The binder covers a largely helical surface on the IstB-like ATP binding N-terminal domain from Bacillota. At one end, nonpolar side chains form a patch bordered by aspartates. From there, a helix carries the surface onward, presenting leucines among serines, an asparagine and lysines.

Target sequence: MTNQSTIDKLIEMHLTAMADAFRIQMDDPAMKEVPFEDRFGMLVDVEYSNRKNNRLKRLSLNSQMPASQRLITILDES

Starting minibinder, 91 residues: MTLREALKEINAVLADLARIKREGRGHKEFIERYKNVGWPPVVDSRPLKKAISSGEAHLKKHGKFSPYMLRYLKSMAKVLRKVIEYNLAKQ

Structure prediction before any mutation:
Amino acid sequence: MTNQSTIDKLIEMHLTAMADAFRIQMDDPAMKEVPFEDRFGMLVDVEYSNRKNNRLKRLSLNSQMPASQRLITILDES
Amino acid sequence: MTLREALKEINAVLADLARIKREGRGHKEFIERYKNVGWPPVVDSRPLKKAISSGEAHLKKHGKFSPYMLRYLKSMAKVLRKVIEYNLAKQ
């Protein structure tokens, strides 16, 4: 229950990669022996990397779009 | 190493991770092959290098990559692949 509440909050905060990683990590017995600081850092790494990947996707799409389509994309992101 | 060579190499990383997941072996060979790859300076390889170092320590302790460790390595490799692809598209 407590773990599901944490997962639900991460999803609500749009930290979905971190939420998915947390679910898998909690179910992995080998991770229980890893210090908390390392386990937490791994969760942050996954979310941070996912956001960088999504940013790179947006930059690639924007640089390849006609100018009118890029304006629409910028307005949607605001 | 060129960006094209890096793309081939990161695809090999991901293919080997998938094989390790399926077969439950090849962990040591994975670390030996990929620990010291000289990635192109234009791509930030530090997240993958950190993940491989964590995988090496994990392997020494547990003898195999656990499900989470495999997921973690895959996630960091996918990010590096996207970085490589982005830089190739800009050439």
């Amino acid at each position: 229950m407590t773990n599901q509440s944490t997962i639900d909050k991460l999803i609500e905060m749009h930290l979905t990669a971190m939420a998915d990683a947390f679910r898998i990590q909690m179910d992995d017995p080998a991770m229980k022996e890893v210090p908390f600081e390392d386990r937490f850092g791994m969760l942050v790494d996954v979310e941070y990397s996912n956001r960088k990947n999504n940013r790179l996707k947006r930059l690639s799409l924007n640089s390849q779009m006609p100018a009118s389509q890029r304006l629409i994309t910028i307005l949607d992101e605001s | 190493m060129t960006l094209r060579e890096a793309l081939k190499e990161i695809n090999a990383v991901l293919a080997d991770l998938a094989r390790i997941k399926r077969e439950g072996r090849g962990h040591k060979e994975f670390i030996e092959r990929y620990k010291n790859v000289g990635w192109p300076p234009v791509v930030d390889s530090r997240p993958l290098k950190k993940a491989i170092s964590s995988g090496e320590a994990h392997l020494k302790k547990h003898g195999k990559f656990s499900p989470y460790m495999l997921r973690y390595l895959k996630s960091m490799a996918k990010v590096l692949r996207k970085v490589i692809e982005y830089n190739l598209a800009k050439q």

The binder meets this surface mainly through its fourth helix, from Tyr68 on the nonpolar patch to Tyr86 on the target's leucines, with further contacts from its third helix and the connecting loop. All structures and effects described here are computed predictions, not measurements. Each mutant makes one swap in the working design, the best binder up to that point.

## Valine 83 to methionine

Following the swap of valine 83 to methionine, the complex shows essentially unchanged predicted binding. The binder's Val83 only grazes target Lys52 and Leu56, whereas the longer methionine rests against Leu56. The closer contact brings no evident gain, and valine stays.

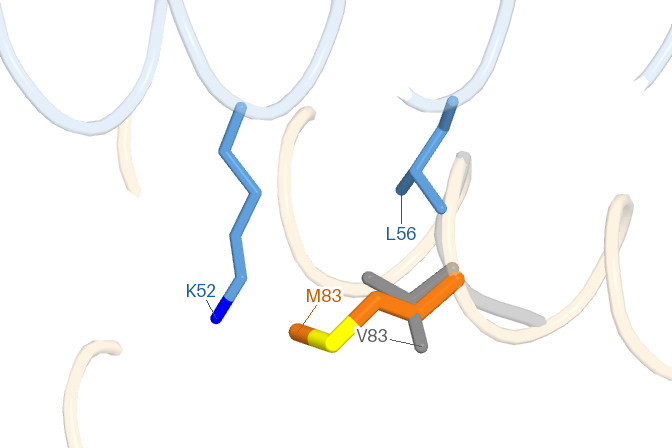
Valine 83 to methionine, with the old side chain in gray, the new one in orange, and target Lys52 and Leu56 in blue. Dashes in these pictures mark polar contacts in a single prediction; some don't hold up in repeat predictions, and the text doesn't count them.

## Lysine 61 to arginine

After the swap of lysine 61 to arginine, the binder is expected to bind as before. Both side chains offer a positive charge from the third helix, and both make only marginal contact with target Glu33. The working design keeps lysine.

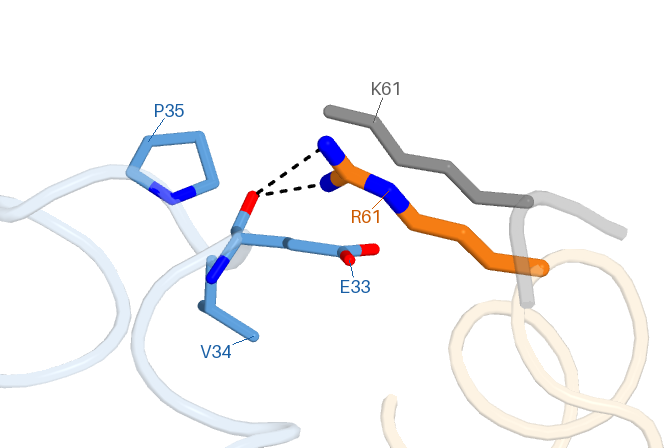
Lysine 61 to arginine, shown with target Glu33, Val34 and Pro35.

## Tyrosine 86 to threonine

If the binder is given the swap of tyrosine 86 to threonine, it is predicted to bind the target worse. The tyrosine ring, late in the fourth helix, lies against target Leu56 and Leu59. The mutant cannot be placed reliably on the target, so its contacts are unknown, but a short, branched threonine probably cannot cover the leucines as a ring does. Tyrosine is retained.

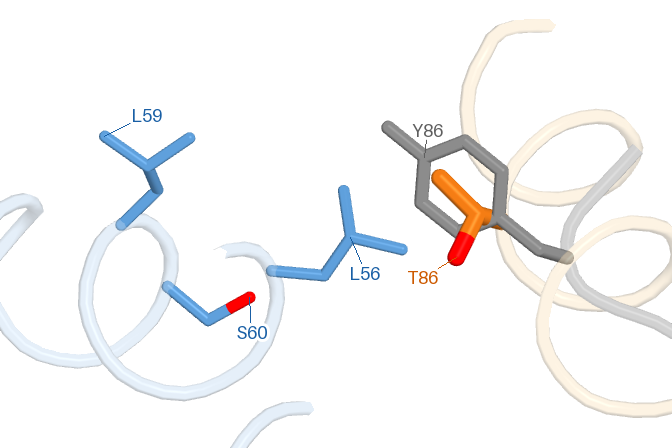
Tyrosine 86 to threonine, shown with target Leu56, Leu59 and Ser60.

## Aspartate 44 to tyrosine

Swapping aspartate 44 to tyrosine seems to hurt predicted binding severely. Asp44 sits in a binder loop and just brushes target Lys52, and the mutant has no dependable bound structure. So faint a contact does not explain so large a loss. The negative charge may complement the lysine, or the loop may need a small polar residue to hold its shape. Aspartate stays.

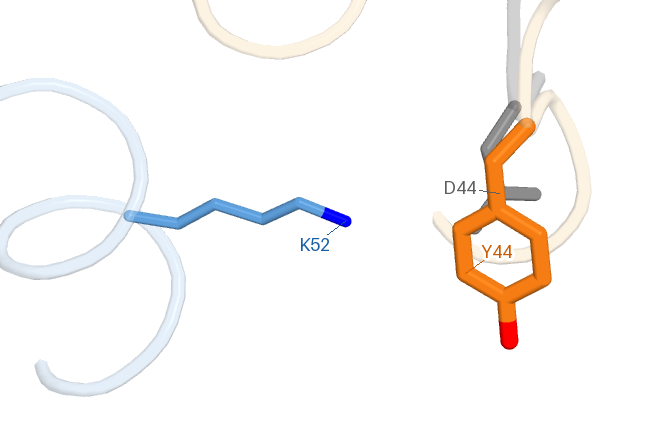
Aspartate 44 to tyrosine, shown with target Lys52.

## Serine 75 to alanine

With serine 75 changed to alanine, the mutant is predicted to match the working design. Ser75, on the binder's fourth helix, lightly touches target Val46, and alanine skims both Val46 and Ser49. The hydroxyl appears to contribute little, and the swap is not carried forward.

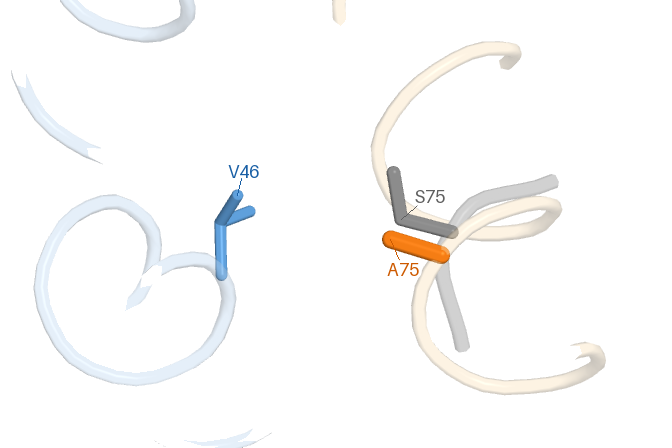
Serine 75 to alanine, shown with target Val46.

## Tyrosine 72 to asparagine

Following the swap of tyrosine 72 to asparagine, the complex shows impaired binding in the prediction. The binder's Tyr72 does two jobs from the fourth helix: it lies against target Met42, Asp45 and Val46, and it hydrogen bonds to Asp45. No trustworthy arrangement emerges for the mutant. Asparagine can also form hydrogen bonds, but presumably lacks the reach and broad nonpolar face that this site calls for. Tyrosine remains.

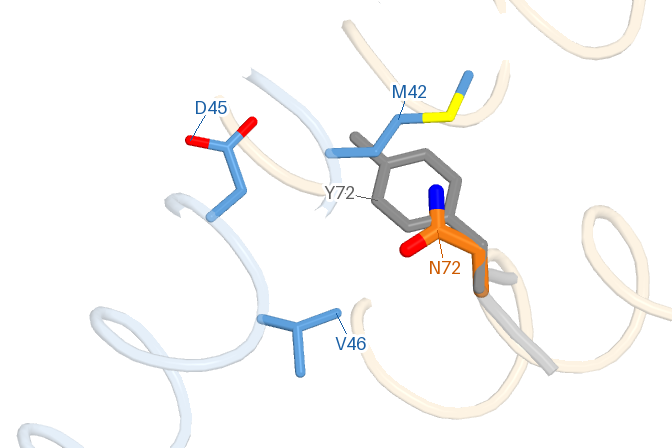
Tyrosine 72 to asparagine, shown with target Met42, Asp45 and Val46.

## Methionine 76 to phenylalanine

After the swap of methionine 76 to phenylalanine, the binder is expected to bind more loosely. Its Met76, one helical turn beyond Tyr72, fits against target Asp45 and Val46. How the mutant would sit is uncertain. A plausible reading is that flexible methionine adapts to a space that a rigid ring fits poorly. The working design keeps methionine.

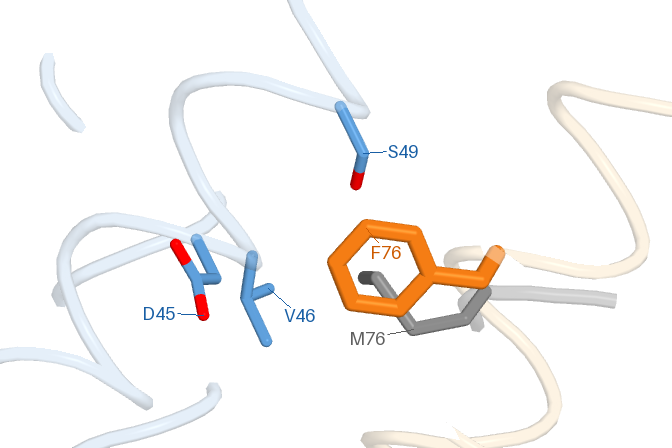
Methionine 76 to phenylalanine, shown with target Asp45, Val46 and Ser49.

## Lysine 61 to glutamate

Given the swap of lysine 61 to glutamate, the binder is predicted to bind no differently. A glancing contact with target Glu33 gives way to two negative charges close together, which would ordinarily repel. Since lysine, arginine and glutamate all fare alike, this position is probably exposed enough for water to screen the charges. Lysine stays.

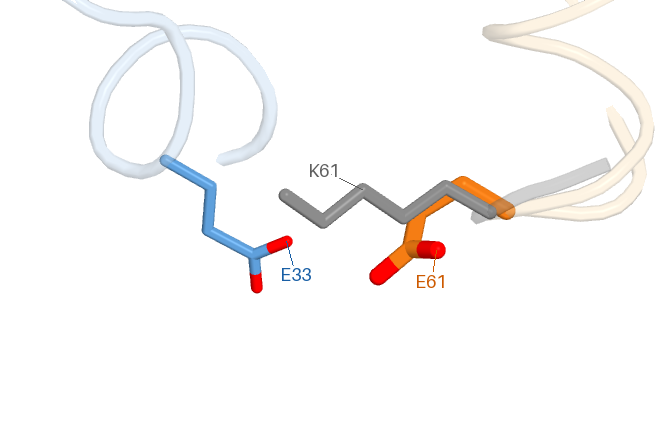
Lysine 61 to glutamate, shown with target Glu33.

## Lysine 82 to alanine

Swapping lysine 82 to alanine seems to help predicted binding greatly. Lys82, on the binder's fourth helix, presses against target Asn53, Leu56 and Lys57. Alanine keeps the contacts with Asn53 and Leu56 but no longer reaches Lys57. Elsewhere, binder Lys50 loses its salt bridge to target Asp45, and binder Met76 loses its contact with target Val46.

A gain despite these losses suggests that the lysine itself is a burden, placing a long, positive side chain beside the target's positive Lys57. Alanine would relieve both crowding and repulsion, and it favors helix formation. This mutant becomes the working design.

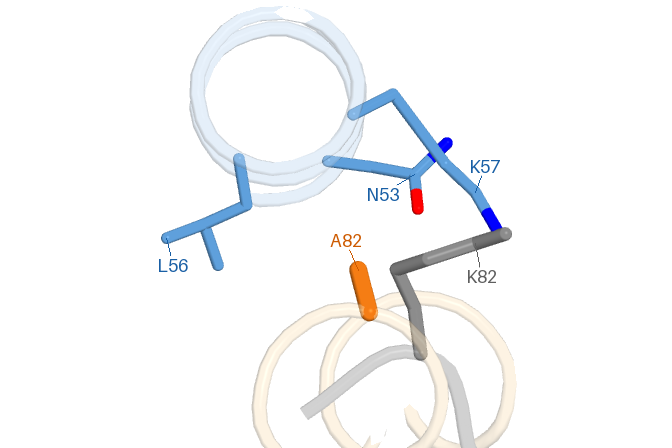
Lysine 82 to alanine, shown with target Asn53, Leu56 and Lys57.

## Arginine 71 to histidine

With arginine 71 changed to histidine, the mutant is predicted to outperform the working design. Arg71, early in the binder's fourth helix, forms a salt bridge with target Asp20 and leans on Ile24. Histidine gives up the bridge and settles against both Ala21 and Ile24. Farther along, binder Ser75 now meets target Val46, and binder Met76 meets target Ser49.

The compact ring may let the helix seat more closely, which could be worth more than a salt bridge that must compete with water. His71 is carried forward alongside Ala82.

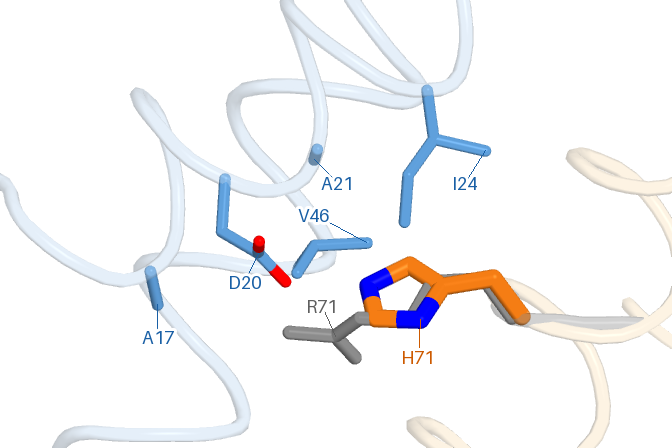
Arginine 71 to histidine, shown with target residues including Asp20, Ala21 and Ile24.

## Methionine 76 to tyrosine

Following the swap of methionine 76 to tyrosine, the complex shows sharply impaired predicted binding. In the working design, Met76 lies against target Asp45 and Ser49. Tyrosine keeps the Asp45 contact and adds a hydrogen bond to it, but leaves Ser49. Binder Tyr72 and Ser75 both come away from target Val46, which now meets binder His71.

The ring seems to disturb its neighbors' packing at a cost that the hydrogen bond cannot repay. Together with the phenylalanine result, this suggests too little room for an aromatic side chain. Methionine is retained.

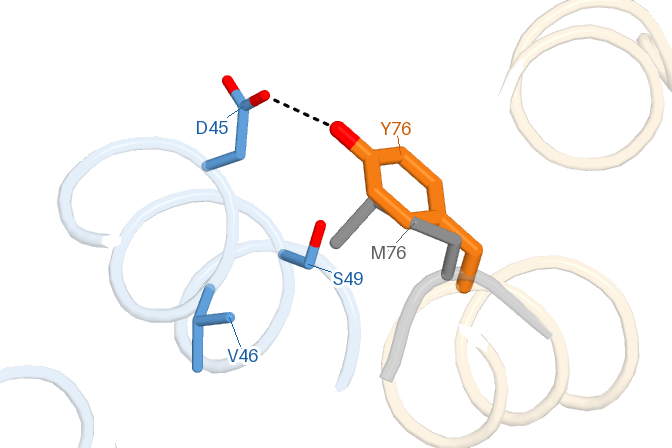
Methionine 76 to tyrosine, shown with target Asp45, Val46 and Ser49.

## Lysine 78 to leucine

After the swap of lysine 78 to leucine, the binder is expected to bind much as it did. Either side chain on this part of the fourth helix scarcely reaches target Asn53, so leucine finds little surface to cover. Lysine stays.

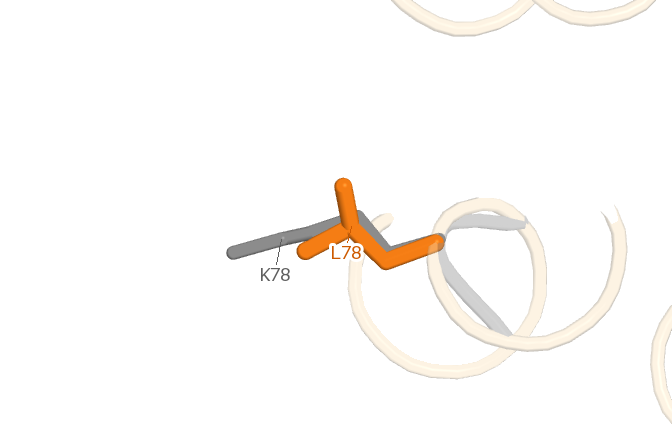
Lysine 78 to leucine, with no target residue near enough to be drawn.

## Valine 79 to tyrosine

If the binder receives the swap of valine 79 to tyrosine, it is predicted to bind about equally well. Val79, midway along its fourth helix, contacts target Ser49 and Lys52, and tyrosine extends that contact to Leu56. There appears to be room for a ring here, unlike at position 76, but no reward for it. The working design keeps valine.

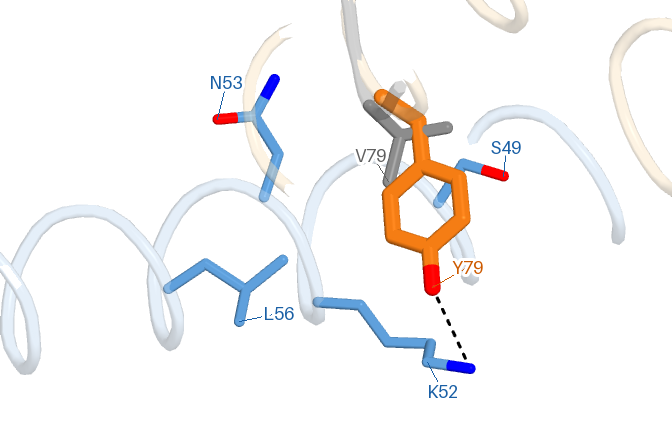
Valine 79 to tyrosine, shown with target Ser49, Lys52, Asn53 and Leu56.

## Alanine 89 to glutamine

Swapping alanine 89 to glutamine seems not to matter for predicted binding. Ala89, near the binder's C terminus, rests on target Ser60. Glutamine preserves the contact and adds a hydrogen bond, which at this edge of the interface may simply replace bonds to water. Alanine remains.

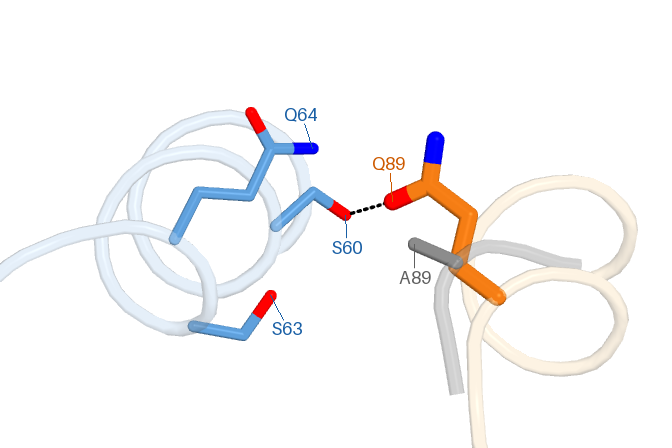
Alanine 89 to glutamine, shown with target Ser60, Ser63 and Gln64.

## Tyrosine 68 to phenylalanine

With tyrosine 68 changed to phenylalanine, the mutant is expected to bind better than the working design. The binder's Tyr68 nestles among target Ala21, Ile24, Gln25, Asp28, Met31, Met42 and Leu43, and its backbone hydrogen bonds to Asp28. Phenylalanine preserves all of this, losing only the hydrogen bond from the tyrosine hydroxyl to the backbone of target Met42.

In this largely nonpolar pocket, stripping water from the hydroxyl may cost more than that bond returns. Phe68 joins His71 and Ala82 in the working design.

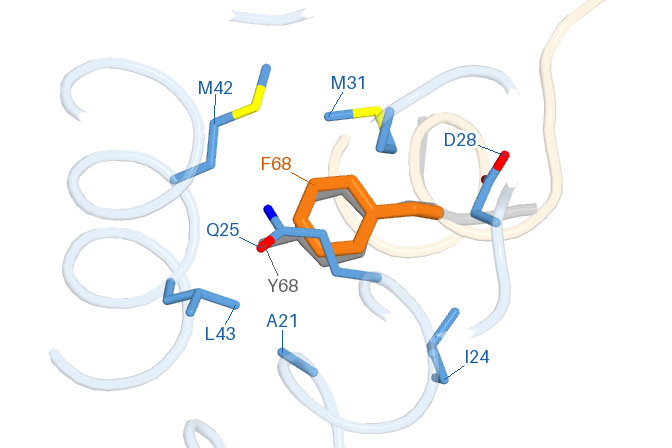
Tyrosine 68 to phenylalanine, shown with target residues including Ile24, Asp28, Met31, Met42 and Leu43.

## Histidine 58 to asparagine

Following the swap of histidine 58 to asparagine, computed binding is about the same. Both residues make only slight contact with target Ala30 from the binder's third helix. Binder Ala89 gains a contact with target Gln64, while binder Ser75 and Met76 lose theirs with target Val46, to no clear net effect. Histidine stays.

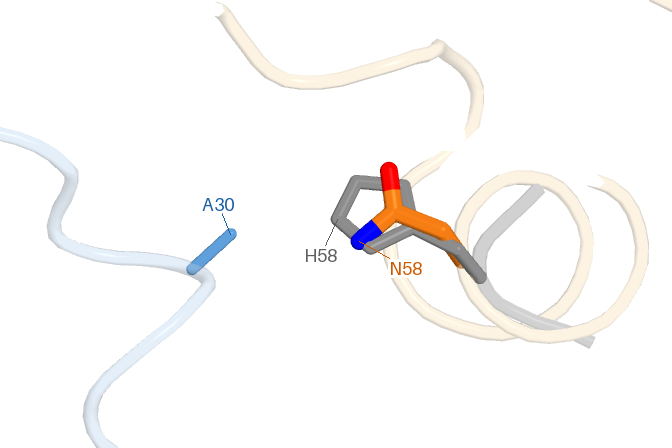
Histidine 58 to asparagine, shown with target Ala30.

## Proline 67 to arginine

After the swap of proline 67 to arginine, the binder is predicted to bind as before. Pro67, at the start of its fourth helix, grazes target Ile24 and Asp28. Arginine lies against Ile24 and makes a backbone hydrogen bond to Asp28, as suits a residue with the amide hydrogen that proline lacks. Losing proline's rigidity may offset these additions, and the swap is not kept.

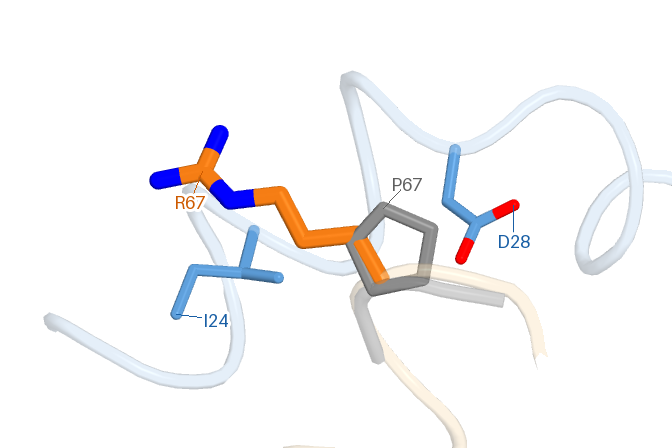
Proline 67 to arginine, shown with target Ile24 and Asp28.

## Lysine 74 to arginine

Given the swap of lysine 74 to arginine, the binder is expected to bind no differently. Although this position is on its fourth helix, neither side chain makes lasting contact with the target, and the charge is conserved. Lysine is retained.

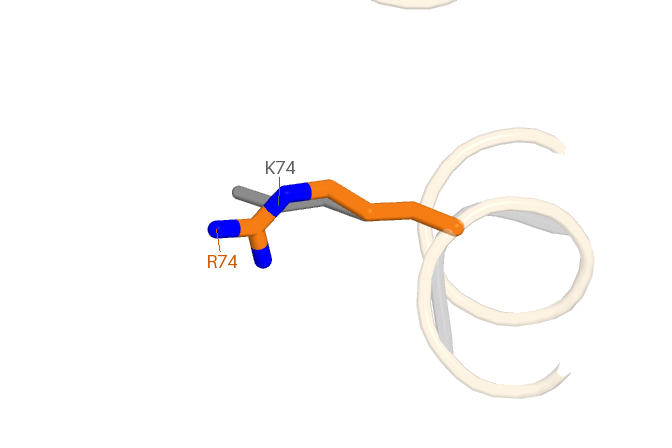
Lysine 74 to arginine, with no target residue close enough to appear.

## The final design and its interface

The best design overall carries three swaps: lysine 82 to alanine, arginine 71 to histidine and tyrosine 68 to phenylalanine. It is predicted to bind far better than the starting design, and its interface is modelled with confidence.

Final sequence: MTLREALKEINAVLADLARIKREGRGHKEFIERYKNVGWPPVVDSRPLKKAISSGEAHLKKHGKFSPFMLHYLKSMAKVLRAVIEYNLAKQ

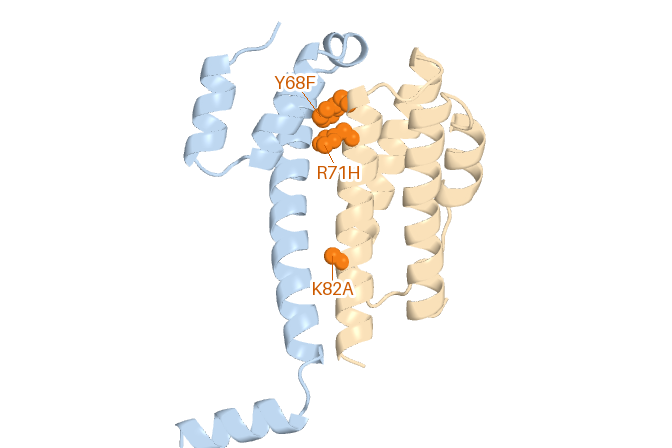
The whole final complex, with the target in pale blue, the binder in pale orange, and side chains that differ from the start as orange spheres.

The predictions favor a binder that lays one helix along the target, with aromatic side chains at binder positions 68, 72 and 86. Phenylalanine is preferred to tyrosine at 68, in the pocket lined by target Ile24, Met31, Met42 and Leu43. Tyrosine suits 72, where it combines packing with a hydrogen bond to target Asp45, and 86, where it covers target Leu56 and Leu59. The smaller polar replacement tried at each of these two positions weakens predicted binding.

Between these anchors, the predictions favor side chains that allow a close fit. Alanine is strongly preferred to lysine at binder position 82, near target Lys57, and compact histidine is preferred to arginine at 71. Position 76 does better with flexible methionine than with either ring tried, and the loop position 44 does far better with aspartate than with tyrosine. Changing peripheral charges or adding hydrogen bonds at the edges brings no computed advantage. What this target appears to want is well-seated rings on its nonpolar patches, without excess bulk or like charge along the helix between them.